We begin with a 64-residue minibinder and its target, a fatty acid synthase-like protein from Wasmannia auropunctata, possibly a single domain of it.

The target: LDNHILAYRRYYCHKDKSYIILGGLGGFGLELTDWLIFRGARNVVLISRTGIKNGYQRMKVQLWKSYGVNVLIIKDIDVANIQDCEYLLRTAEKEGPVDAIFNLGVVLKDSVLKNQTAETFAESF

The starting design: MTLEEFIEAMRRLAKELGGEFYVVTIAEFAELAGDDDFSSDSDSLLFFLLFPRDDSRPLFRKLS

This is the structural model for those sequences.
Amino acid sequence: LDNHILAYRRYYCHKDKSYIILGGLGGFGLELTDWLIFRGARNVVLISRTGIKNGYQRMKVQLWKSYGVNVLIIKDIDVANIQDCEYLLRTAEKEGPVDAIFNLGVVLKDSVLKNQTAETFAESF
Amino acid sequence: MTLEEFIEAMRRLAKELGGEFYVVTIAEFAELAGDDDFSSDSDSLLFFLLFPRDDSRPLFRKLS
Repeated sequence: LDNHILAYRRYYCHKDKSYIILGGLGGFGLELTDWLIFRGARNVVLISRTGIKNGYQRMKVQLWKSYGVNVLIIKDIDVANIQDCEYLLRTAEKEGPVDAIFNLGVVLKDSVLKNQTAETFAESF
Repeated sequence: MTLEEFIEAMRRLAKELGGEFYVVTIAEFAELAGDDDFSSDSDSLLFFLLFPRDDSRPLFRKLS
């Protein structure tokens, strides 16, 4: 699959499926969740270490719920741990078949390879 | 865990689940998504897995 297909055909979400966002209450996580909901997502599963911590996060979640979006927040998922992944997937599947998983939470702790790009990475597929 | 080890774990997970794994910068994702939708502009990486939409295959099973 060519990485330019997403830019050309514009990504769309399905209201019957669920979308998982690791780090979903972080700064970009909130923007990405907004974007997914704008593109039609109605079941979002946000992974956060601490849960809602501030008024902005609370306001965004309440706003999404007011649109009729099913927002589920799960704490302390480690994608390297098989049991955590199983729990996450089974829990999200209760809201609808999982359509995508987005991971925002790991890369800044390991700065050794921060310059790797999607184009370089996609070419090695 | 190193970035390379994380990427390999995610590739293995994608193969087990039947999905496609992508790595982009947040700036590159904003471009793919139609730039006006995101205010973030960052060299930080976004990793994501997209699942086939007409596939009812189980999404998780034991990897061992």

Every structure here is predicted, and every verdict on binding is computed from the modelled interface rather than measured.

The binder's second strand pairs with a target strand, with backbone hydrogen bonds from F47 and L49 to target N103 and I101. Its second helix and following loop cover target F28, E31, L32 and W35, while its first helix reaches target V106, F121 and F125. Binder R53 forms a salt bridge with target D99, and the tail lies along target I82, L89 and E93. This design is our first baseline.

## Candidate 1

We mutate M1L, F6Y and F60V, and predicted binding is improved. In the first helix, Y6 keeps the contact with target V106, adds V79 and F125, and hydrogen-bonds to N103, as phenylalanine's side chain cannot. Binder L1 also meets target F125. As the binder repositions, V60 in the tail keeps target L89, adds E86 and forms a backbone hydrogen bond to E93. Any of these could contribute, and all three mutations enter the baseline.

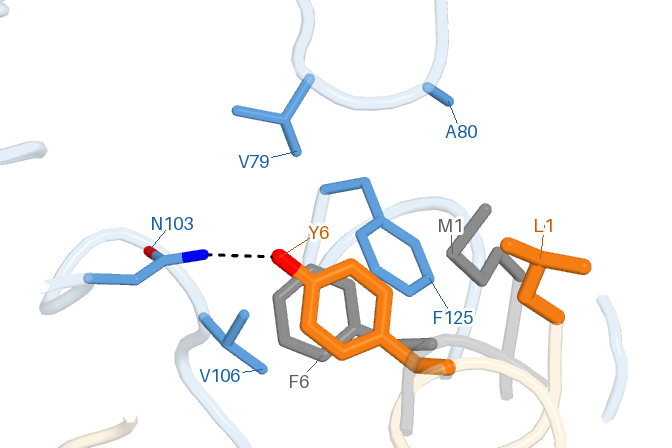
F6Y and M1L near target V79, N103, V106 and F125, with old side chains gray, new ones orange and target residues blue. Dashes in these pictures mark polar contacts in a single prediction; the text goes by what most predictions agree on, which may be fewer bonds.

## Candidate 2

Y22F with R53D is expected to hurt badly. No reliable complex emerges. Y22, in the first strand, has no regular target contact, but R53 hydrogen-bonds to target Y12, H14 and K17 and pairs with D99. Aspartate is shorter and would bring a negative charge toward D99, making it the likelier cause. The baseline stands.

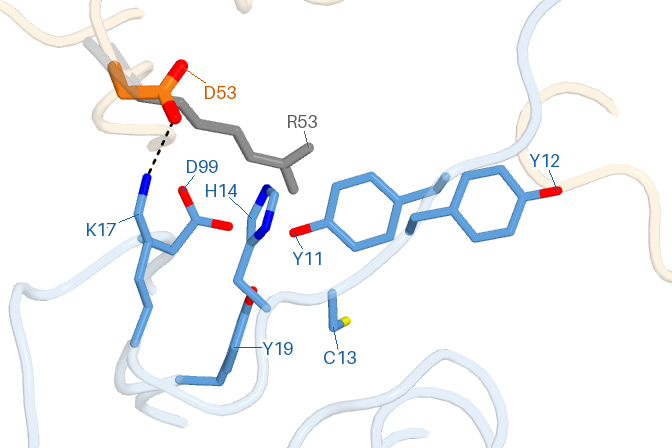
R53D beside target Y12, H14, K17 and D99.

## Candidate 3

Next come L1M and L49A, a pair predicted to be advantageous. Restoring methionine gives up the contact with target F125, and in the adjusted pose binder Y6 loses target V106 and F125. In the second strand, A49 keeps leucine's backbone hydrogen bond to target I101, which needs no large side chain. These contacts do not explain the gain. Both mutations carry forward.

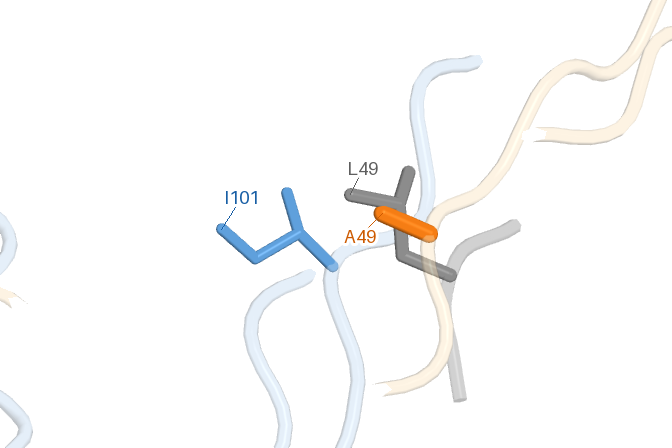
L49A beside target I101.

## Candidate 4

With M10Q, L13I and A33V, predicted binding is sharply reduced. In the first helix, Q10 stays against target V79 and hydrogen-bonds to its backbone, while I13 gains contact with target I82 and C85. In the second, V33 meets target W35 as alanine does. The contacts offer no clear cause, though isoleucine and valine branch near the backbone and generally suit helices less well. We keep the baseline.

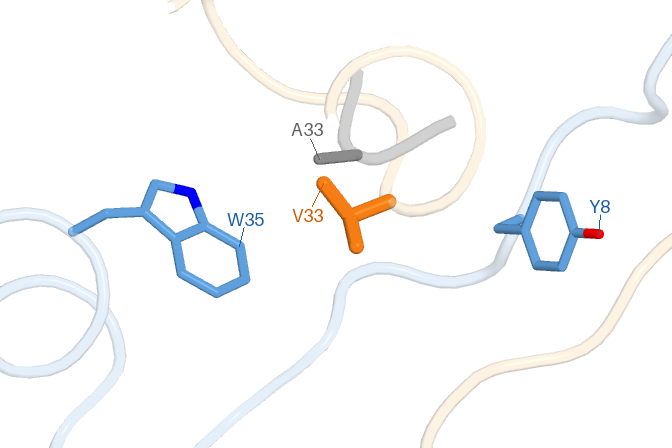
A33V near target Y8 and W35.

## Candidate 5

The combination L3K, L13E and D35T is predicted to be damaging. Lysine at the start of the first helix loses leucine's hydrophobic contact with target V106, and E13 only grazes target V79. T35, in a loop, gains target W35, but binder M10 and L17 leave target V79 and L89. Two new charges may suit this greasy surface poorly. Nothing is retained.

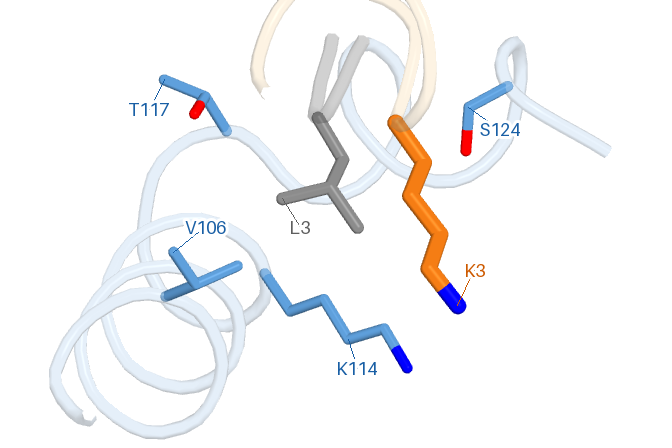
L3K with target V106, K114, T117 and S124.

## Candidate 6

S39A, L45G and F51M together are expected to hurt severely. The model cannot place this binder with confidence. Alanine lacks the hydroxyl that S39 offers target E31, glycine may loosen the second strand, and methionine replaces a ring nestled against target V98 through I101. We cannot separate these effects, and the baseline stays.

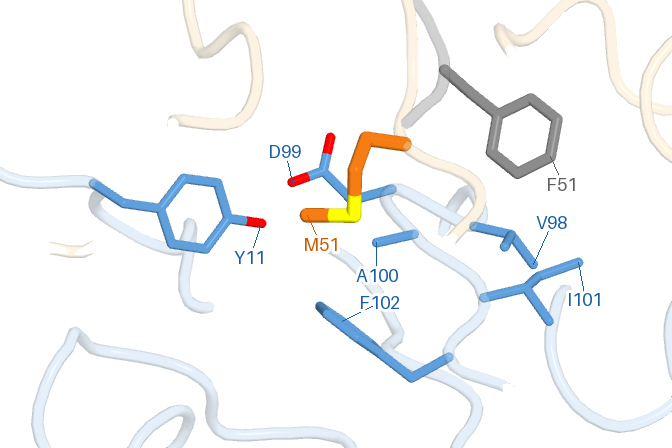
F51M laid onto the baseline pose, near target V98, D99, A100 and I101.

## Candidate 7

Now we try M10I, F38L and L59F, and predicted binding is greatly reduced. I10 still meets target V79, and L38, in the loop, still covers target F28, E31 and W35. But F59 lies against target Y11, abandoning leucine's contacts with L89, V98 and E93. Binder S39 and S40 also lose their hydrogen bonds to target E31. Disruption at both sites may account for the drop, and we move on without these mutations.

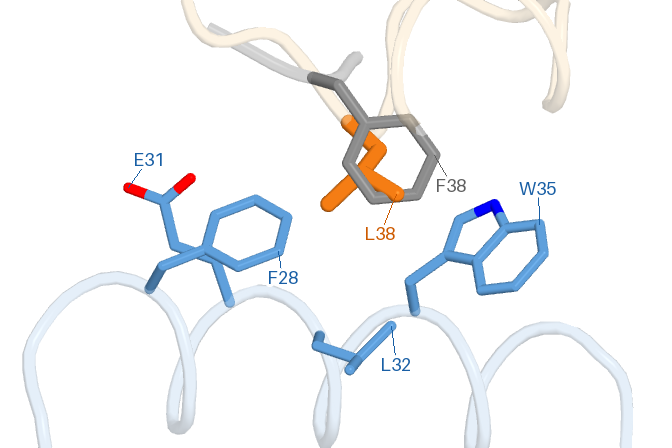
F38L among target F28, E31, L32 and W35.

## Candidate 8

I26L, D35T and V60K are predicted to be very damaging. No dependable pose is found. In the baseline, I26 touches target F28, D35 has no lasting partner, and V60 rests against target E86, L89 and R90. Lysine might pair with E86, but it could also fit poorly beside L89 and R90. The cause remains uncertain, and the baseline holds.

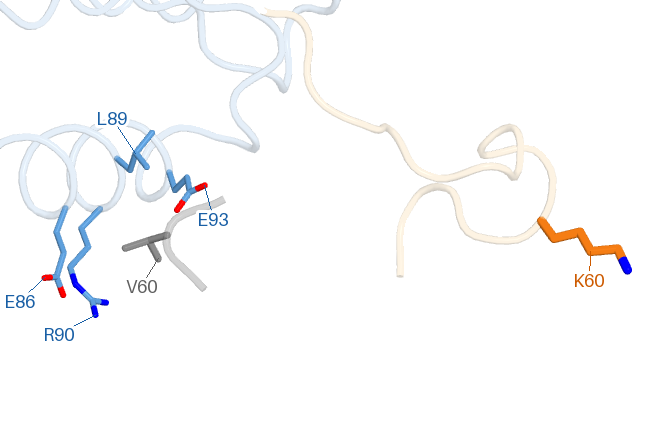
V60K laid onto the baseline pose, near target E86, L89, R90 and E93.

## Candidate 9

After Y22F and V24M, predicted binding is essentially unchanged. Neither first-strand position contacts the target consistently, before or after. Since Y22F is tolerated here, R53D looks still more like the problem in candidate 2. We leave the baseline as it is.

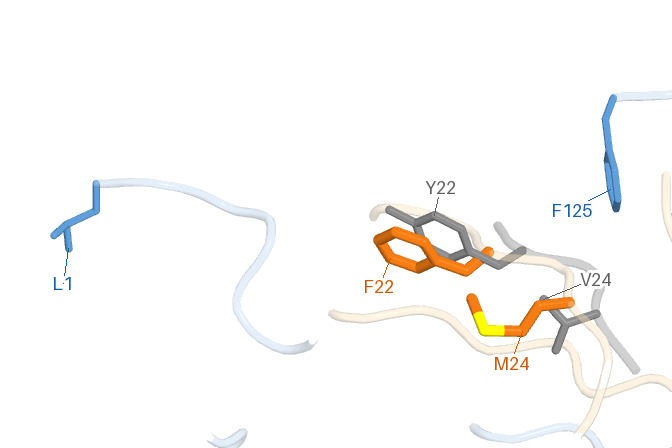
Y22F and V24M, with target L1 and F125.

## Candidate 10

The mutations S39F, F48L and F51V are expected to hurt. F39 loses serine's hydrogen bonds to target E31, while L48 preserves the strand's contact with target F102. V51 keeps its backbone bond to target D99 but no longer reaches V98, A100 or I101. Lost polar bonding and reduced hydrophobic cover are both plausible causes. None carries forward.

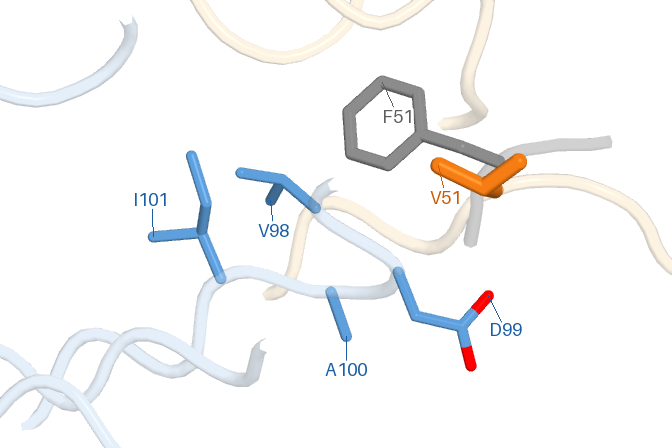
F51V beside target V98, D99, A100 and I101.

## Candidate 11

For I26R, L46I and F47L, predicted binding is improved. R26 still lies against target F28, presumably using its long hydrocarbon stem. In the second strand, I46 exchanges target F102 for F28 and keeps L104; its branched shape generally suits strands. L47 retains the backbone bond to target N103, while its side chain moves from N103 to V106.

Binder S40 lets go of target E31, but binder L3 gains target L113, Y6 regains target V106, and D43 forms a backbone hydrogen bond with target L108. Longer strand pairing may explain the benefit, though no single mutation can take credit. This becomes the baseline.

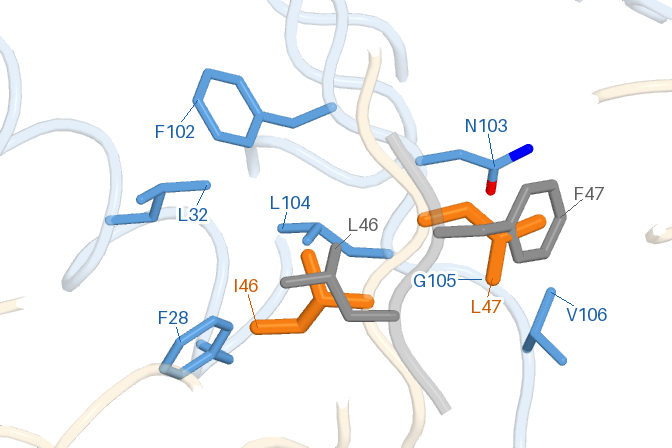
L46I and F47L near target F28, F102, N103, L104 and V106.

## Candidate 12

M10Q, L32V and L50Q are expected to hurt considerably. Q10 only brushes target V79. In the second helix, V32 loses leucine's contact with target I5 and its backbone bond to R9. Q50 trades hydrophobic contact with target Y11 for hydrogen bonds to Y11 and D99, and binder L59 leaves its site. The new polar bonds apparently fail to compensate, so the baseline remains.

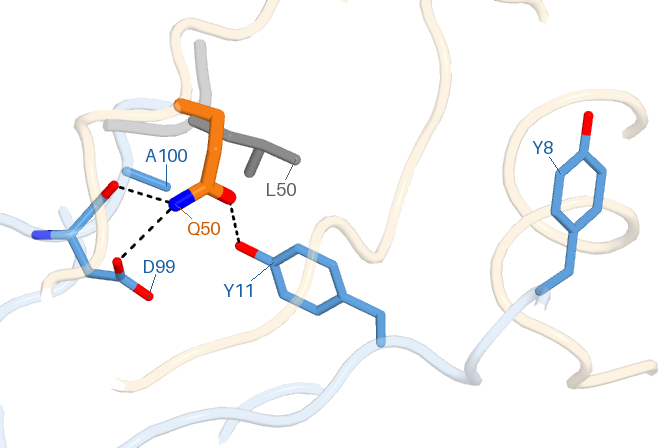
L50Q near target Y8, Y11, D99 and A100.

## Candidate 13

Pairing L3I with L50A is predicted to be highly damaging. I3 keeps target V106 but loses L113. A50 no longer reaches target Y11, and binder S39 loses a hydrogen bond to target E31. As in candidate 12, removing leucine from position 50 may matter, though neither candidate isolates it. Both leucines stay.

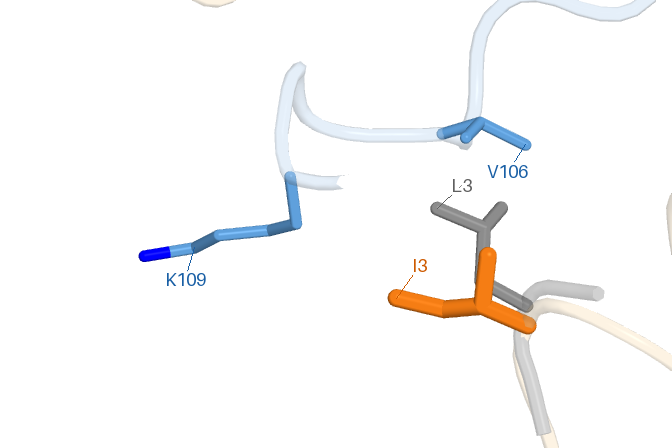
L3I near target V106 and K109, with the old binder laid onto the new pose.

## Candidate 14

With L32Y, D35I and R53V, predicted binding is much reduced. Y32 exchanges target I5 and R9 for L6 and W35. I35 spreads onto target F28 and E31, while binder F38 loses target L32 and W35. V53 can make neither arginine's side-chain hydrogen bonds nor its salt bridge to target D99. Together with R53D, this suggests that the site needs a long, positive side chain. We retain the baseline.

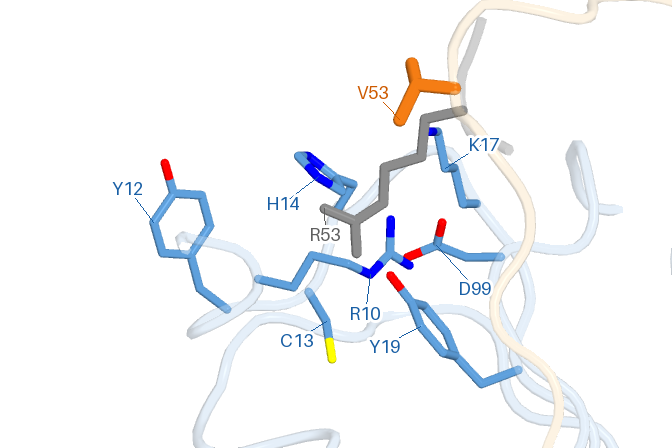
R53V near target Y12, H14, K17 and D99.

## Candidate 15

R11M, I46L and A49Y are expected to hurt substantially. Position 11, in the first helix, stays clear of the target. L46 regains target F102, and Y49 adds side-chain contact with target I101, while binder L3 loses target V106. The contacts hardly explain so large a drop, although both strand mutations move away from residues introduced in earlier gains. The baseline is kept.

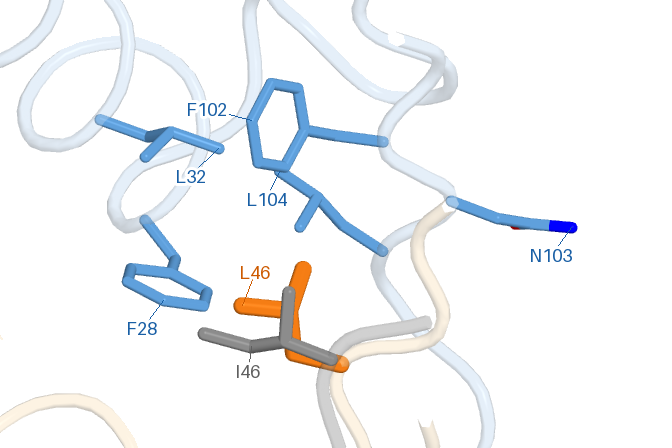
I46L among target F28, L32, F102, N103 and L104.

## Candidate 16

S56K with V60F is predicted to be strongly damaging. Loop position 56 has no regular partner either way. F60 loses valine's contacts with target E86, L89 and R90, binder L59 leaves target L89 and E93, and binder D43 loses its bond to target L108. Phenylalanine does reach L89 in the starting design, but its bulk may seat the tail less well. Neither mutation is adopted.

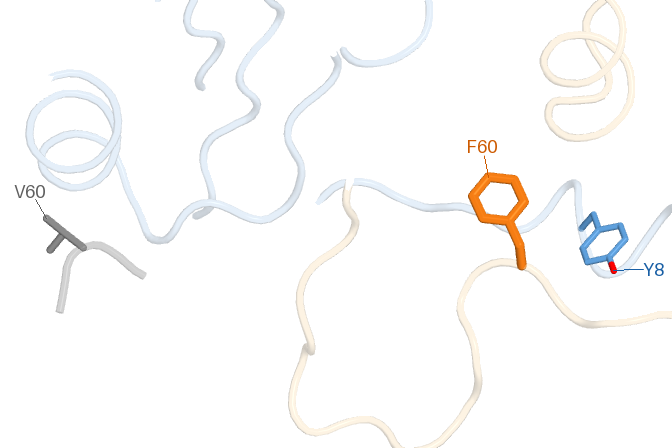
V60F with target Y8, the old binder laid onto the new pose.

## What the target wants

The best design is candidate 11, carrying F6Y, I26R, L46I, F47L, L49A and F60V. Its interface is confidently modelled, and its predicted binding is far better than at the start.

Its sequence: MTLEEYIEAMRRLAKELGGEFYVVTRAEFAELAGDDDFSSDSDSLILFALFPRDDSRPLVRKLS

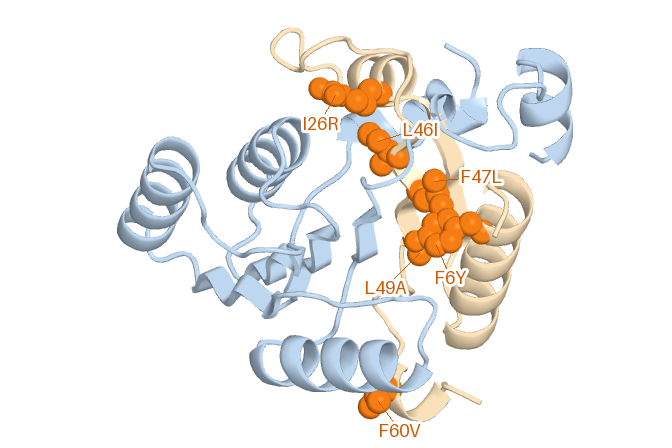
The whole final complex, target pale blue and binder pale orange, with side chains that differ from the start as orange spheres.

Since the mutations come in groups, advice on single positions is inference. The predictions favor backbone pairing along target D99 to L108, with binder I46 and L47 providing aliphatic contacts and a small residue at 49. They favor hydrophobic cover on either side: binder F29 and F38 over target L32 and W35, binder L32 at target I5, L50 at target Y11, and F51 at target V98 to I101. In the first helix, L3, Y6 and M10 cover target V79 and V106, while the tail's L59 and compact V60 meet target L89.

The favored polar anchors are binder Y6 to target N103, S39 to target E31, and R53 to target D99 and the loop around H14. The predictions argue against losing that arginine, shrinking or making polar the residue at 50, shrinking 51, adding charges at 3 and 13, or putting bulky rings at 49, 59 and 60.